# Nanobody design against epididymal secretory protein E3-beta

The target was epididymal secretory protein E3-beta from Arvicolinae.

Target sequence: MASSLKVWGVLALLLCLQLSPCAQSSSRREFLDQHHLNTDKGFFLYSCDALMTEKGLKPKSLHIFVYMPWYKVEHTCISGNWKYRYKNSYVWTQTPVKVLYCYWEKFKKKYTEIRNYNYVQFHCNADGYVDSIEDMMLMEPILA

Starting nanobody, numbered sequentially along the chain: EVQLVESGGGLVQAGGSLRLSCVASGIDEELILMAWYRQPPGNERDWVATILVEFIGYADSVKGRFTVSRDNAKNTLYLQMNSLEPEDTATYYCWDSDHKIWGQGTLVTVSS

The predicted pose of the binder on its target:
Amino acid sequence: MASSLKVWGVLALLLCLQLSPCAQSSSRREFLDQHHLNTDKGFFLYSCDALMTEKGLKPKSLHIFVYMPWYKVEHTCISGNWKYRYKNSYVWTQTPVKVLYCYWEKFKKKYTEIRNYNYVQFHCNADGYVDSIEDMMLMEPILA
Amino acid sequence: EVQLVESGGGLVQAGGSLRLSCVASGIDEELILMAWYRQPPGNERDWVATILVEFIGYADSVKGRFTVSRDNAKNTLYLQMNSLEPEDTATYYCWDSDHKIWGQGTLVTVSS
């Protein structure tokens, strides 16, 4: 029999998944925290080193942030395609968006910041929230 | 100090092909995002293509005709240009995102 901690942990996870706001709020919040940049701060003021440290994200070869208000991220899941809203769909942004790529320089132990315009494909889960970036179409670099 | 040098430009007839090279020197790190731009005579510099690691994007005007590739062992970015049209006449530049530098350009002239 699993320990009481393991049993309680499993039951808590199952209850959160069935109690939609708890599980969705955690999953939704995690995506926005890891991949979204608020637009009330200038795009060029965001620093990869600061972002990755502040958010507790592990260094990896490439991490991606989209520069969009949170409500526009989520509106992508419902824009003009209501029949896929609750069916785990893959939806592209309608226009290119600003993207900050954080590329880990292993020997320098810091990030190189890369800024580009992209179309971005989100995965929209059954509850109508974005939970991942699935694909990107590179457009022109942001030159300053 | 990093420098970019383009080569391979020249005069070609419409329908022809050219391959441009952009050699980076002074590199002690991996090239991450690079791009090709072009400046037609008397016009602004236009985006042509971007490469980021293995991801590539093209301007609509060149999609299907131009192919970007790179050789990391030679620190070289390539632009294969096929089915060239007179409207492709321009000075072609490569650009490196990390260092925010341009090459000096290579002229491509497509005659009808």
């Amino acid at each position: 029999m699993a320990s009481s901690l393991k049993v309680w942990g499993v039951l808590a996870l199952l209850l959160c998944l069935q109690l939609s706001p708890c599980a969705q709020s955690s999953s939704r919040r995690e995506f926005l925290d890891q991949h979204h940049l608020n637009t009330d701060k200038g795009f060029f003021l965001y620093s990869c080193d600061a972002l990755m440290t502040e958010k507790g994200l592990k260094p990896k070869s490439l991490h991606i942030f989209v520069y969009m208000p949170w409500y526009k991220v989520e509106h992508t899941c419902i824009s003009g395609n209501w029949k896929y809203r609750y069916k785990n769909s893959y939806v592209w942004t309608q226009t290119p968006v600003k993207v900050l790529y954080c590329y880990w320089e292993k020997f320098k132990k810091k990030y190189t910041e890369i800024r580009n315009y992209n179309y971005v494909q989100f995965h929209c889960n059954a509850d109508g929230y974005v939970d991942s970036i699935e694909d990107m179409m590179l457009m022109e670099p942001i030159l300053a | 100090e990093v420098q970019l040098v383009e080569s391979g430009g020249g005069l070609v007839q419409a329908g022809g092909s050219l391959r441009l090279s952009c050699v980076a020197s002074g590199i002690d790190e991996e090239l991450i995002l690079m791009a090709w731009y072009r400046q037609p005579p008397g016009n602004e510099r236009d985006w042509v293509a971007t490469i980021l690691v293995e991801f590539i994007g093209y301007a609509d005007s060149v999609k299907g005709r131009f192919t970007v590739s790179r050789d990391n062992a030679k620190n070289t970015l390539y632009l294969q240009m096929n089915s060239l049209e007179p409207e492709d006449t321009a000075t072609y530049y490569c650009w490196d995102s990390d260092h925010k530098i341009w090459g000096q350009g290579t002229l491509v002239t497509v005659s009808s």

All structures and binding effects described here were computed, and none was measured.

## Trial 1: A35I and F55Y

With A35I in CDR1 and F55Y in CDR2, the modelled interaction got weaker. Ile35 met target Pro141 as alanine had, while Tyr55 kept target Leu138 and also reached Tyr101 and Met136. However, binder Leu33 lost its hold on target Asn116 and Pro141, so the added bulk may have disturbed neighboring packing. The starting design remained the running best.

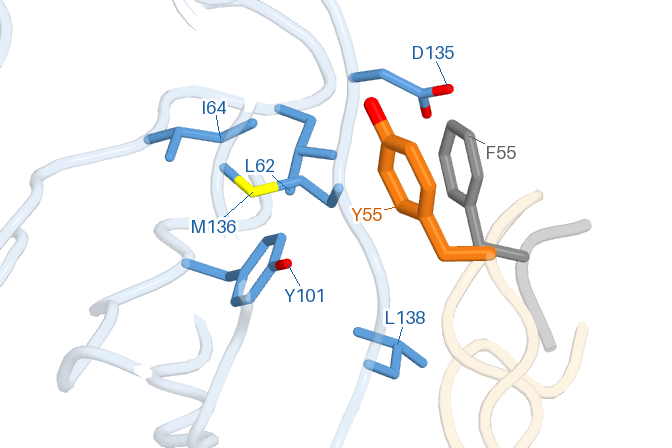
F55Y near target Tyr101, Met136 and Leu138, with the old side chain gray, the new one orange and target residues blue. Each close-up shows one of several predicted models, with close polar atoms joined by dashes; some don't hold up in repeat predictions, and the text doesn't count them.

## Trial 2: G57R and D98G

G57R in CDR2 and D98G in CDR3 were predicted to be strongly deleterious and were dropped. Binder Gly57 had only grazed target Leu138, and Asp98 had sat near the like-charged target Glu105. The variant could not be placed reliably, so contacts cannot explain the result, though arginine may have been too large for the glycine's site.

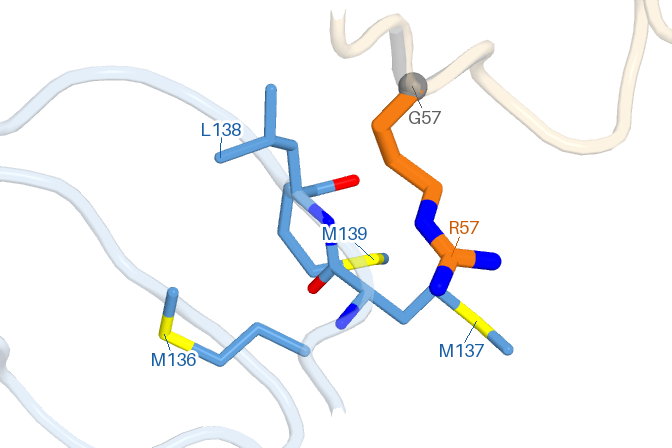
G57R, laid onto the earlier pose, beside target Met136 to Met139.

## Trial 3: E29D and D98L

E29D in CDR1, together with D98L, was expected to enhance affinity and gave a new running best. Binder Glu29 had formed a salt bridge with target Lys108. The shorter Asp29 gave this up to rest against target Tyr103 and hydrogen-bond to it, while staying near Glu105.

Leu98 removed a negative charge from the vicinity of target Glu105 and settled against Tyr103, Thr112 and Ile114. A hydrophobic side chain plausibly suits that largely nonpolar strand surface better than a carboxylate, but the credit belongs to the pair.

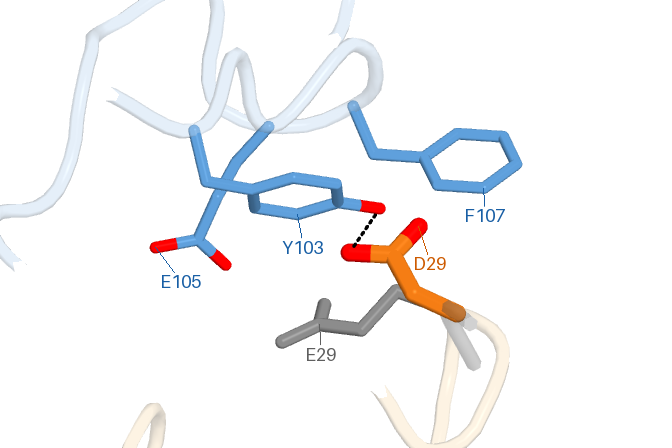
E29D near target Tyr103, Glu105 and Phe107, with the old binder laid onto the new pose.

## Trial 4: F55H and I56T

The CDR2 mutations F55H and I56T were predicted to be neutral and were not kept. Binder Phe55 had lain against target Asp135, Met136 and Leu138. His55 retained Leu138 and hydrogen-bonded to Asp135 and the Met136 backbone. Thr56 made a backbone-to-backbone hydrogen bond with target Leu138, which isoleucine had only brushed. The new bonds may merely have offset the cost of taking polar groups out of water.

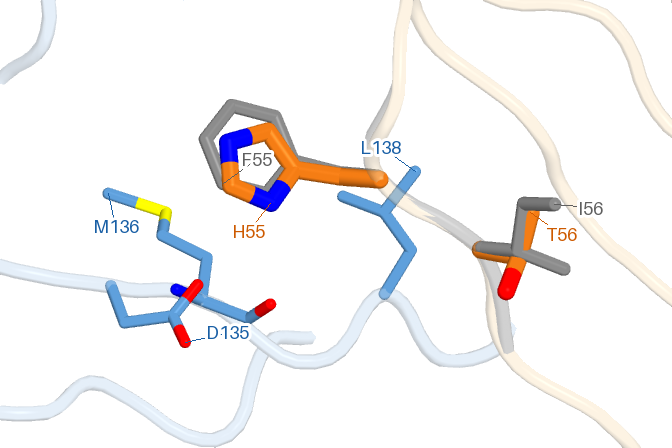
F55H and I56T beside target Asp135, Met136 and Leu138.

## Trial 5: A35S and L52R

Combining A35S with L52R in CDR2 was expected to hurt badly, and the running best stood. Ser35 still touched target Pro141. Binder Leu52 had contacted target Leu62 and Tyr101, but arginine kept only the tyrosine, and CDR1 lost some packing as well. A charge in this hydrophobic patch is a plausible cause, although the serine may have contributed.

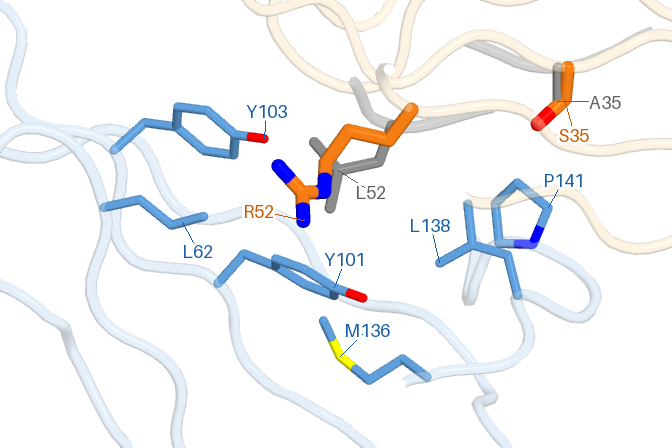
L52R and A35S with target Leu62, Tyr101, Leu138 and Pro141.

## Trial 6: I32T and K100G

The modelled interaction became much weaker with I32T in CDR1 and K100G in CDR3, so neither was retained. Binder Ile32 had rested against target Tyr103 and Ile114, whereas the smaller, more polar threonine scarcely reached Ile114. Binder Lys100 had hydrogen-bonded to the backbone of target Glu113 and touched Ala144, and glycine made no lasting contact. Either loss could have mattered.

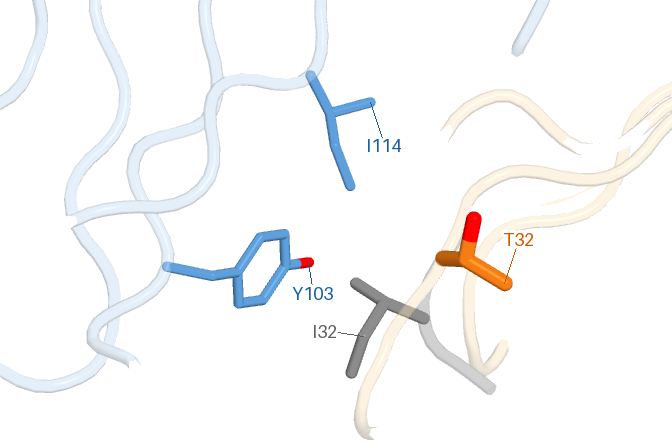
I32T beside target Tyr103 and Ile114.

## Trial 7: I32V and W95Q

I32V with W95Q in CDR3 was expected to leave affinity about the same, and the running best was unchanged. Unlike threonine, the similarly shaped but nonpolar Val32 held both target Tyr103 and Ile114. Binder Trp95 had covered target Pro141 and Leu143, while glutamine only skimmed the proline. New hydrogen bonds, from binder Glu30 to target Tyr103 and binder Tyr37 to target Glu140, may have compensated.

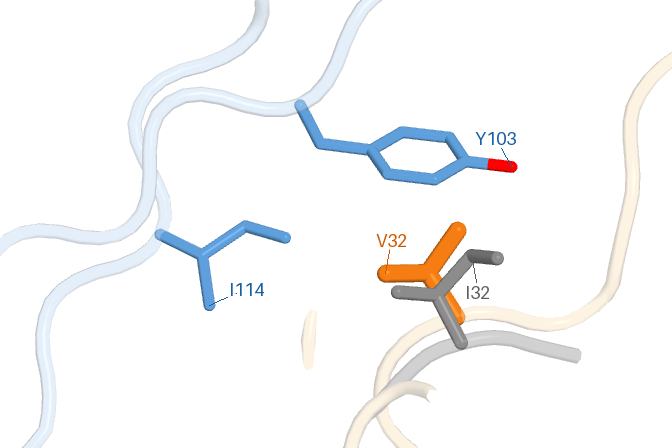
I32V beside target Tyr103 and Ile114.

## Trial 8: T50W and F55D

T50W and F55D, both in CDR2, were expected to reduce affinity sharply and were discarded. Binder Thr50 had touched target Leu138 and hydrogen-bonded to the Met139 backbone. No trustworthy complex emerged, so any explanation is tentative: tryptophan may not fit there, and Asp55 would replace an aromatic ring with a negative charge near target Asp135.

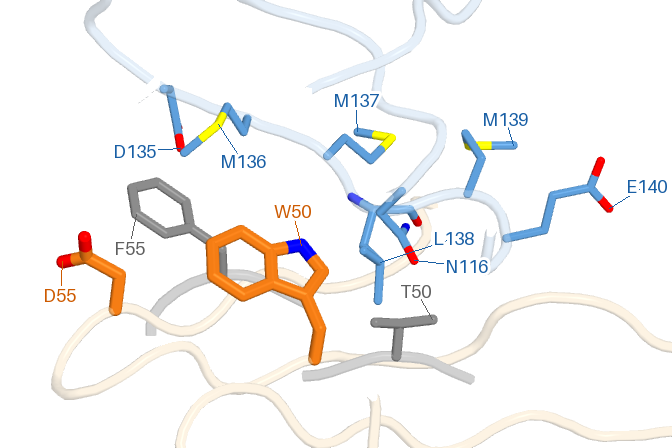
T50W and F55D with target Asn116 and Asp135 to Glu140.

## Trial 9: D28Y and L33A

The modelled interaction hardly changed with the CDR1 pair D28Y and L33A, which was not adopted. Tyr28 lay against target Phe107, as aspartate had. Binder Leu33 had spanned target Tyr101, Ile114 and Asn116, and alanine kept only Ile114. Binder Leu52 picked up target Asn116 and Leu138, perhaps making up for the smaller side chain.

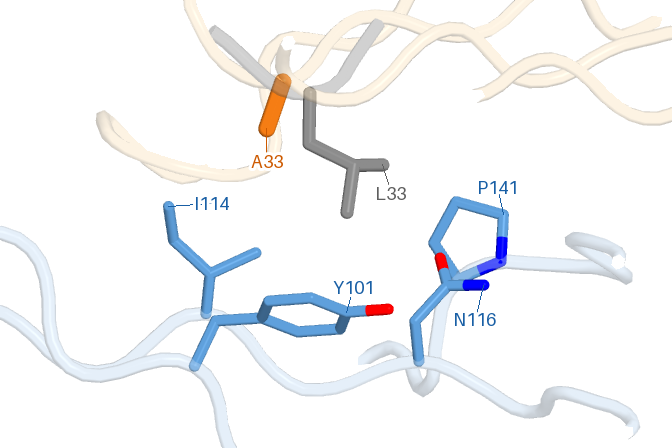
L33A with target Tyr101, Ile114, Asn116 and Pro141.

## Trial 10: S97G and L98F

In CDR3, S97G and L98F were predicted to be deleterious and were set aside. Gly97 lost serine's faint contact with target Ile114 and Pro141. Phe98 kept leucine's partners and added target Glu105, but binder Asp29, Ile32 and Leu33 each lost some packing. The ring may have crowded CDR1, or glycine may have loosened the loop.

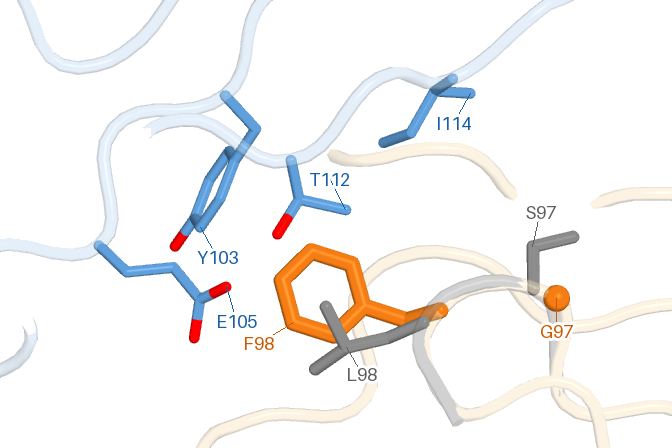
L98F and S97G near target Tyr103, Glu105, Thr112 and Ile114, with the old binder laid onto the new pose.

## Trial 11: L33M and L98P

L33M and L98P together were expected to hurt, leaving the running best in place. Met33 held target Ile114 and Asn116 but lost Tyr101. Pro98 kept Ile114 while giving up Tyr103 and Thr112, and binder Lys100 no longer bonded to the target Glu113 backbone. Proline's short reach and constrained backbone could account for those CDR3 losses.

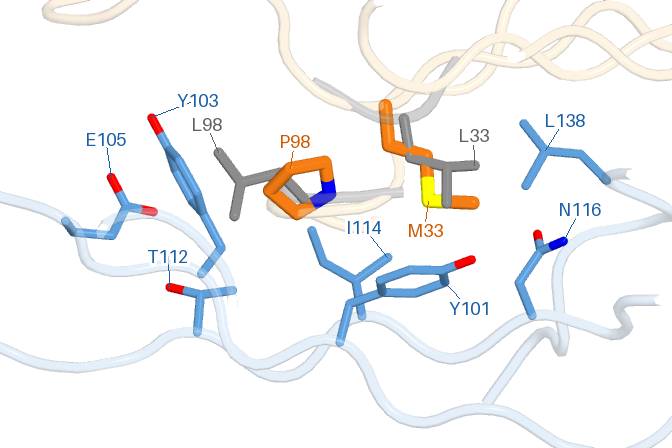
L33M and L98P with target Tyr101, Tyr103, Thr112, Ile114 and Asn116.

## Trial 12: D29M and F55V

D29M and F55V made the modelled interaction far weaker and were rejected. Met29 found no stable partner, forfeiting aspartate's hydrogen bond to target Tyr103. Val55 reached target Leu138 but no longer Asp135 or Met136. Binder Ile32 also came away from target Tyr103 and Ile114, suggesting that the grip had loosened beyond the mutated sites.

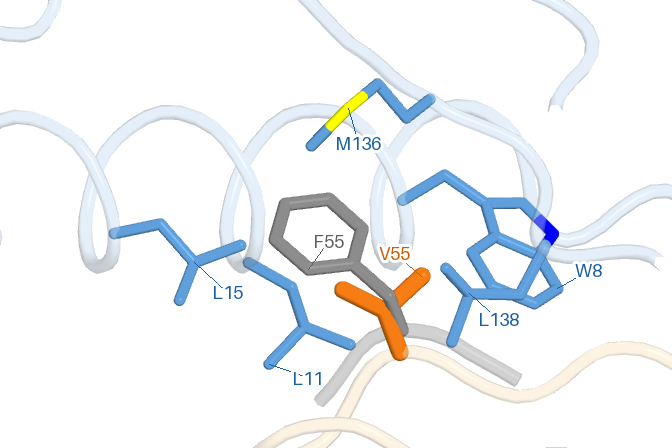
F55V with target Trp8, Leu11, Leu15, Met136 and Leu138, the old binder laid onto the new pose.

## Trial 13: I56T and H99R

Pairing I56T with H99R in CDR3 was predicted to be beneficial, and this variant became the running best. Thr56 again formed the backbone hydrogen bond with target Leu138, and binder Leu52 gained contact with that leucine. Since the bond uses main-chain atoms, threonine presumably acted through the local conformation. Neither histidine nor arginine at binder position 99 made a steady target contact. I56T had been neutral alongside F55H, so the contacts do not settle which mutation earned the gain.

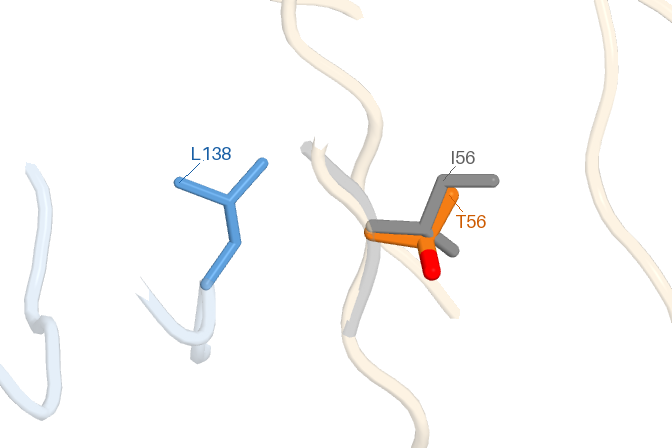
I56T beside target Leu138.

## Trial 14: E30D and F55H

E30D in CDR1 and F55H were predicted to be neutral and were not carried forward. Binder residue 30 only brushed target Tyr103 with either acid. His55 hydrogen-bonded to target Asp135 and preserved phenylalanine's contacts with Met136 and Leu138, again suggesting that a polar ring can serve here.

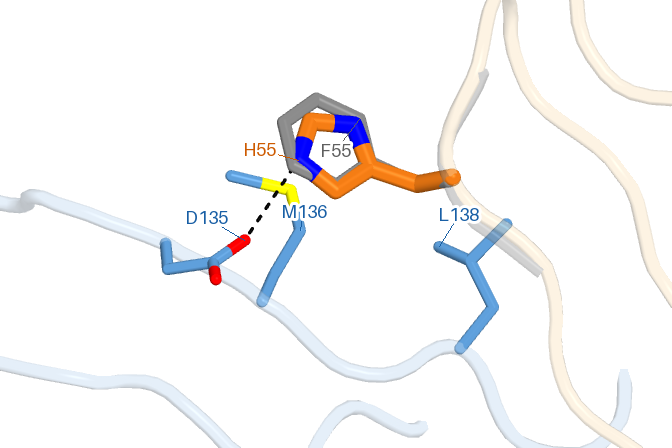
F55H beside target Asp135, Met136 and Leu138.

## Trial 15: F55Y and L98M

With F55Y and L98M, the modelled interaction stayed much the same, and the running best was retained. Tyr55 kept target Met136 and Leu138 but lost Asp135. Met98 touched target Tyr103, Glu105 and Ile114, as leucine did in the running best, but missed Thr112. Both swaps roughly preserved size and character, which probably explains the tolerance.

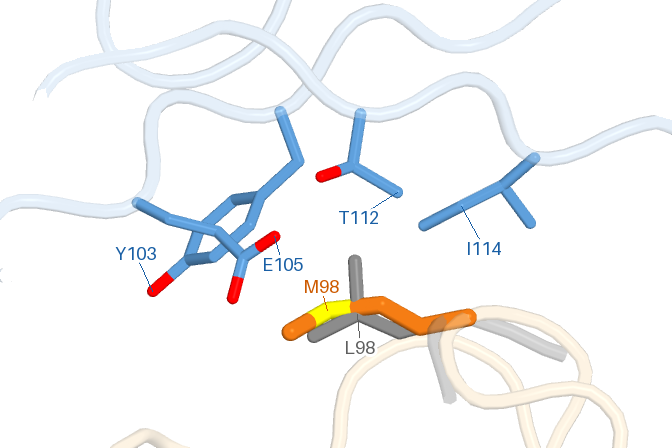
L98M with target Tyr103, Glu105, Thr112 and Ile114.

## Trial 16: D28L and T50Y

D28L and T50Y were expected to reduce affinity greatly and were dropped. Leu28 lost aspartate's contact with target Phe107. Tyr50 still touched target Leu138 but lacked threonine's hydrogen bond to the Met139 backbone. The binder shifted, and its Asp29 let go of target Tyr103. As with tryptophan, a large ring may not fit at position 50, though neither was tested alone.

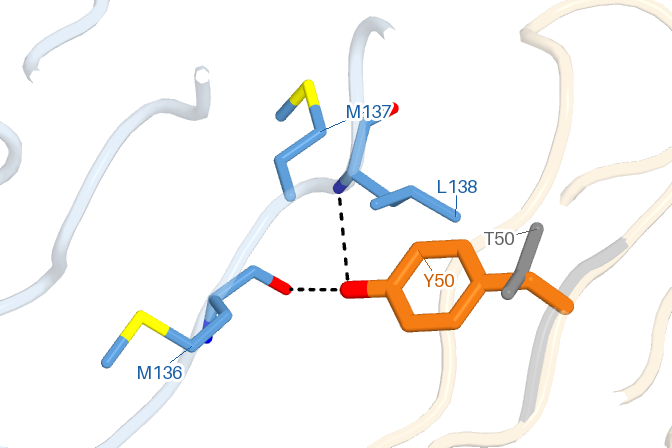
T50Y beside target Met136, Met137 and Leu138, with the old binder laid onto the new pose.

## The final design

The best design came from trial 13 and carried E29D, I56T, D98L and H99R. Its interface was confidently modelled, and its predicted binding was far stronger than that of the start.

Final sequence: EVQLVESGGGLVQAGGSLRLSCVASGIDDELILMAWYRQPPGNERDWVATILVEFTGYADSVKGRFTVSRDNAKNTLYLQMNSLEPEDTATYYCWDSLRKIWGQGTLVTVSS

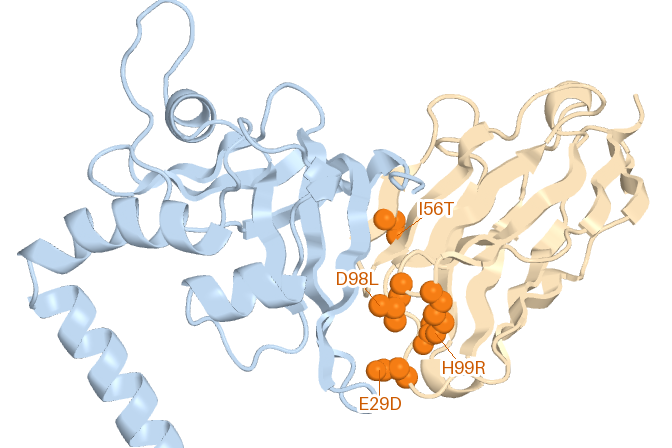
The final complex, with the target pale blue, the binder pale orange and the mutated side chains as orange spheres.

## What the target wants from a binder

The predictions favored nonpolar cover over the target's strands. Against target Tyr103 and Ile114, that meant isoleucine or valine at binder position 32 and leucine or methionine at 98. Binder Leu52 covered target Leu62, Tyr101 and Leu138, and position 55 suited a ring (phenylalanine, histidine or tyrosine) against Met136 and Leu138. Binder Ala35, Tyr37, Trp95 and Trp102 covered target Pro141 and Leu143, although Trp95, like Leu33, appeared replaceable.

The favored design also hydrogen-bonded through binder Asp29 to target Tyr103, and through binder Thr50, Thr56 and Lys100 to the backbones of target Met139, Leu138 and Glu113, respectively.

The predictions argued against large rings at binder position 50, arginine at 52 or 57, aspartate or valine at 55, glycine, proline or phenylalanine at 98, and stripping the polar contacts from 29 or 100. Every mutation came in a pair, so these preferences remain inferences.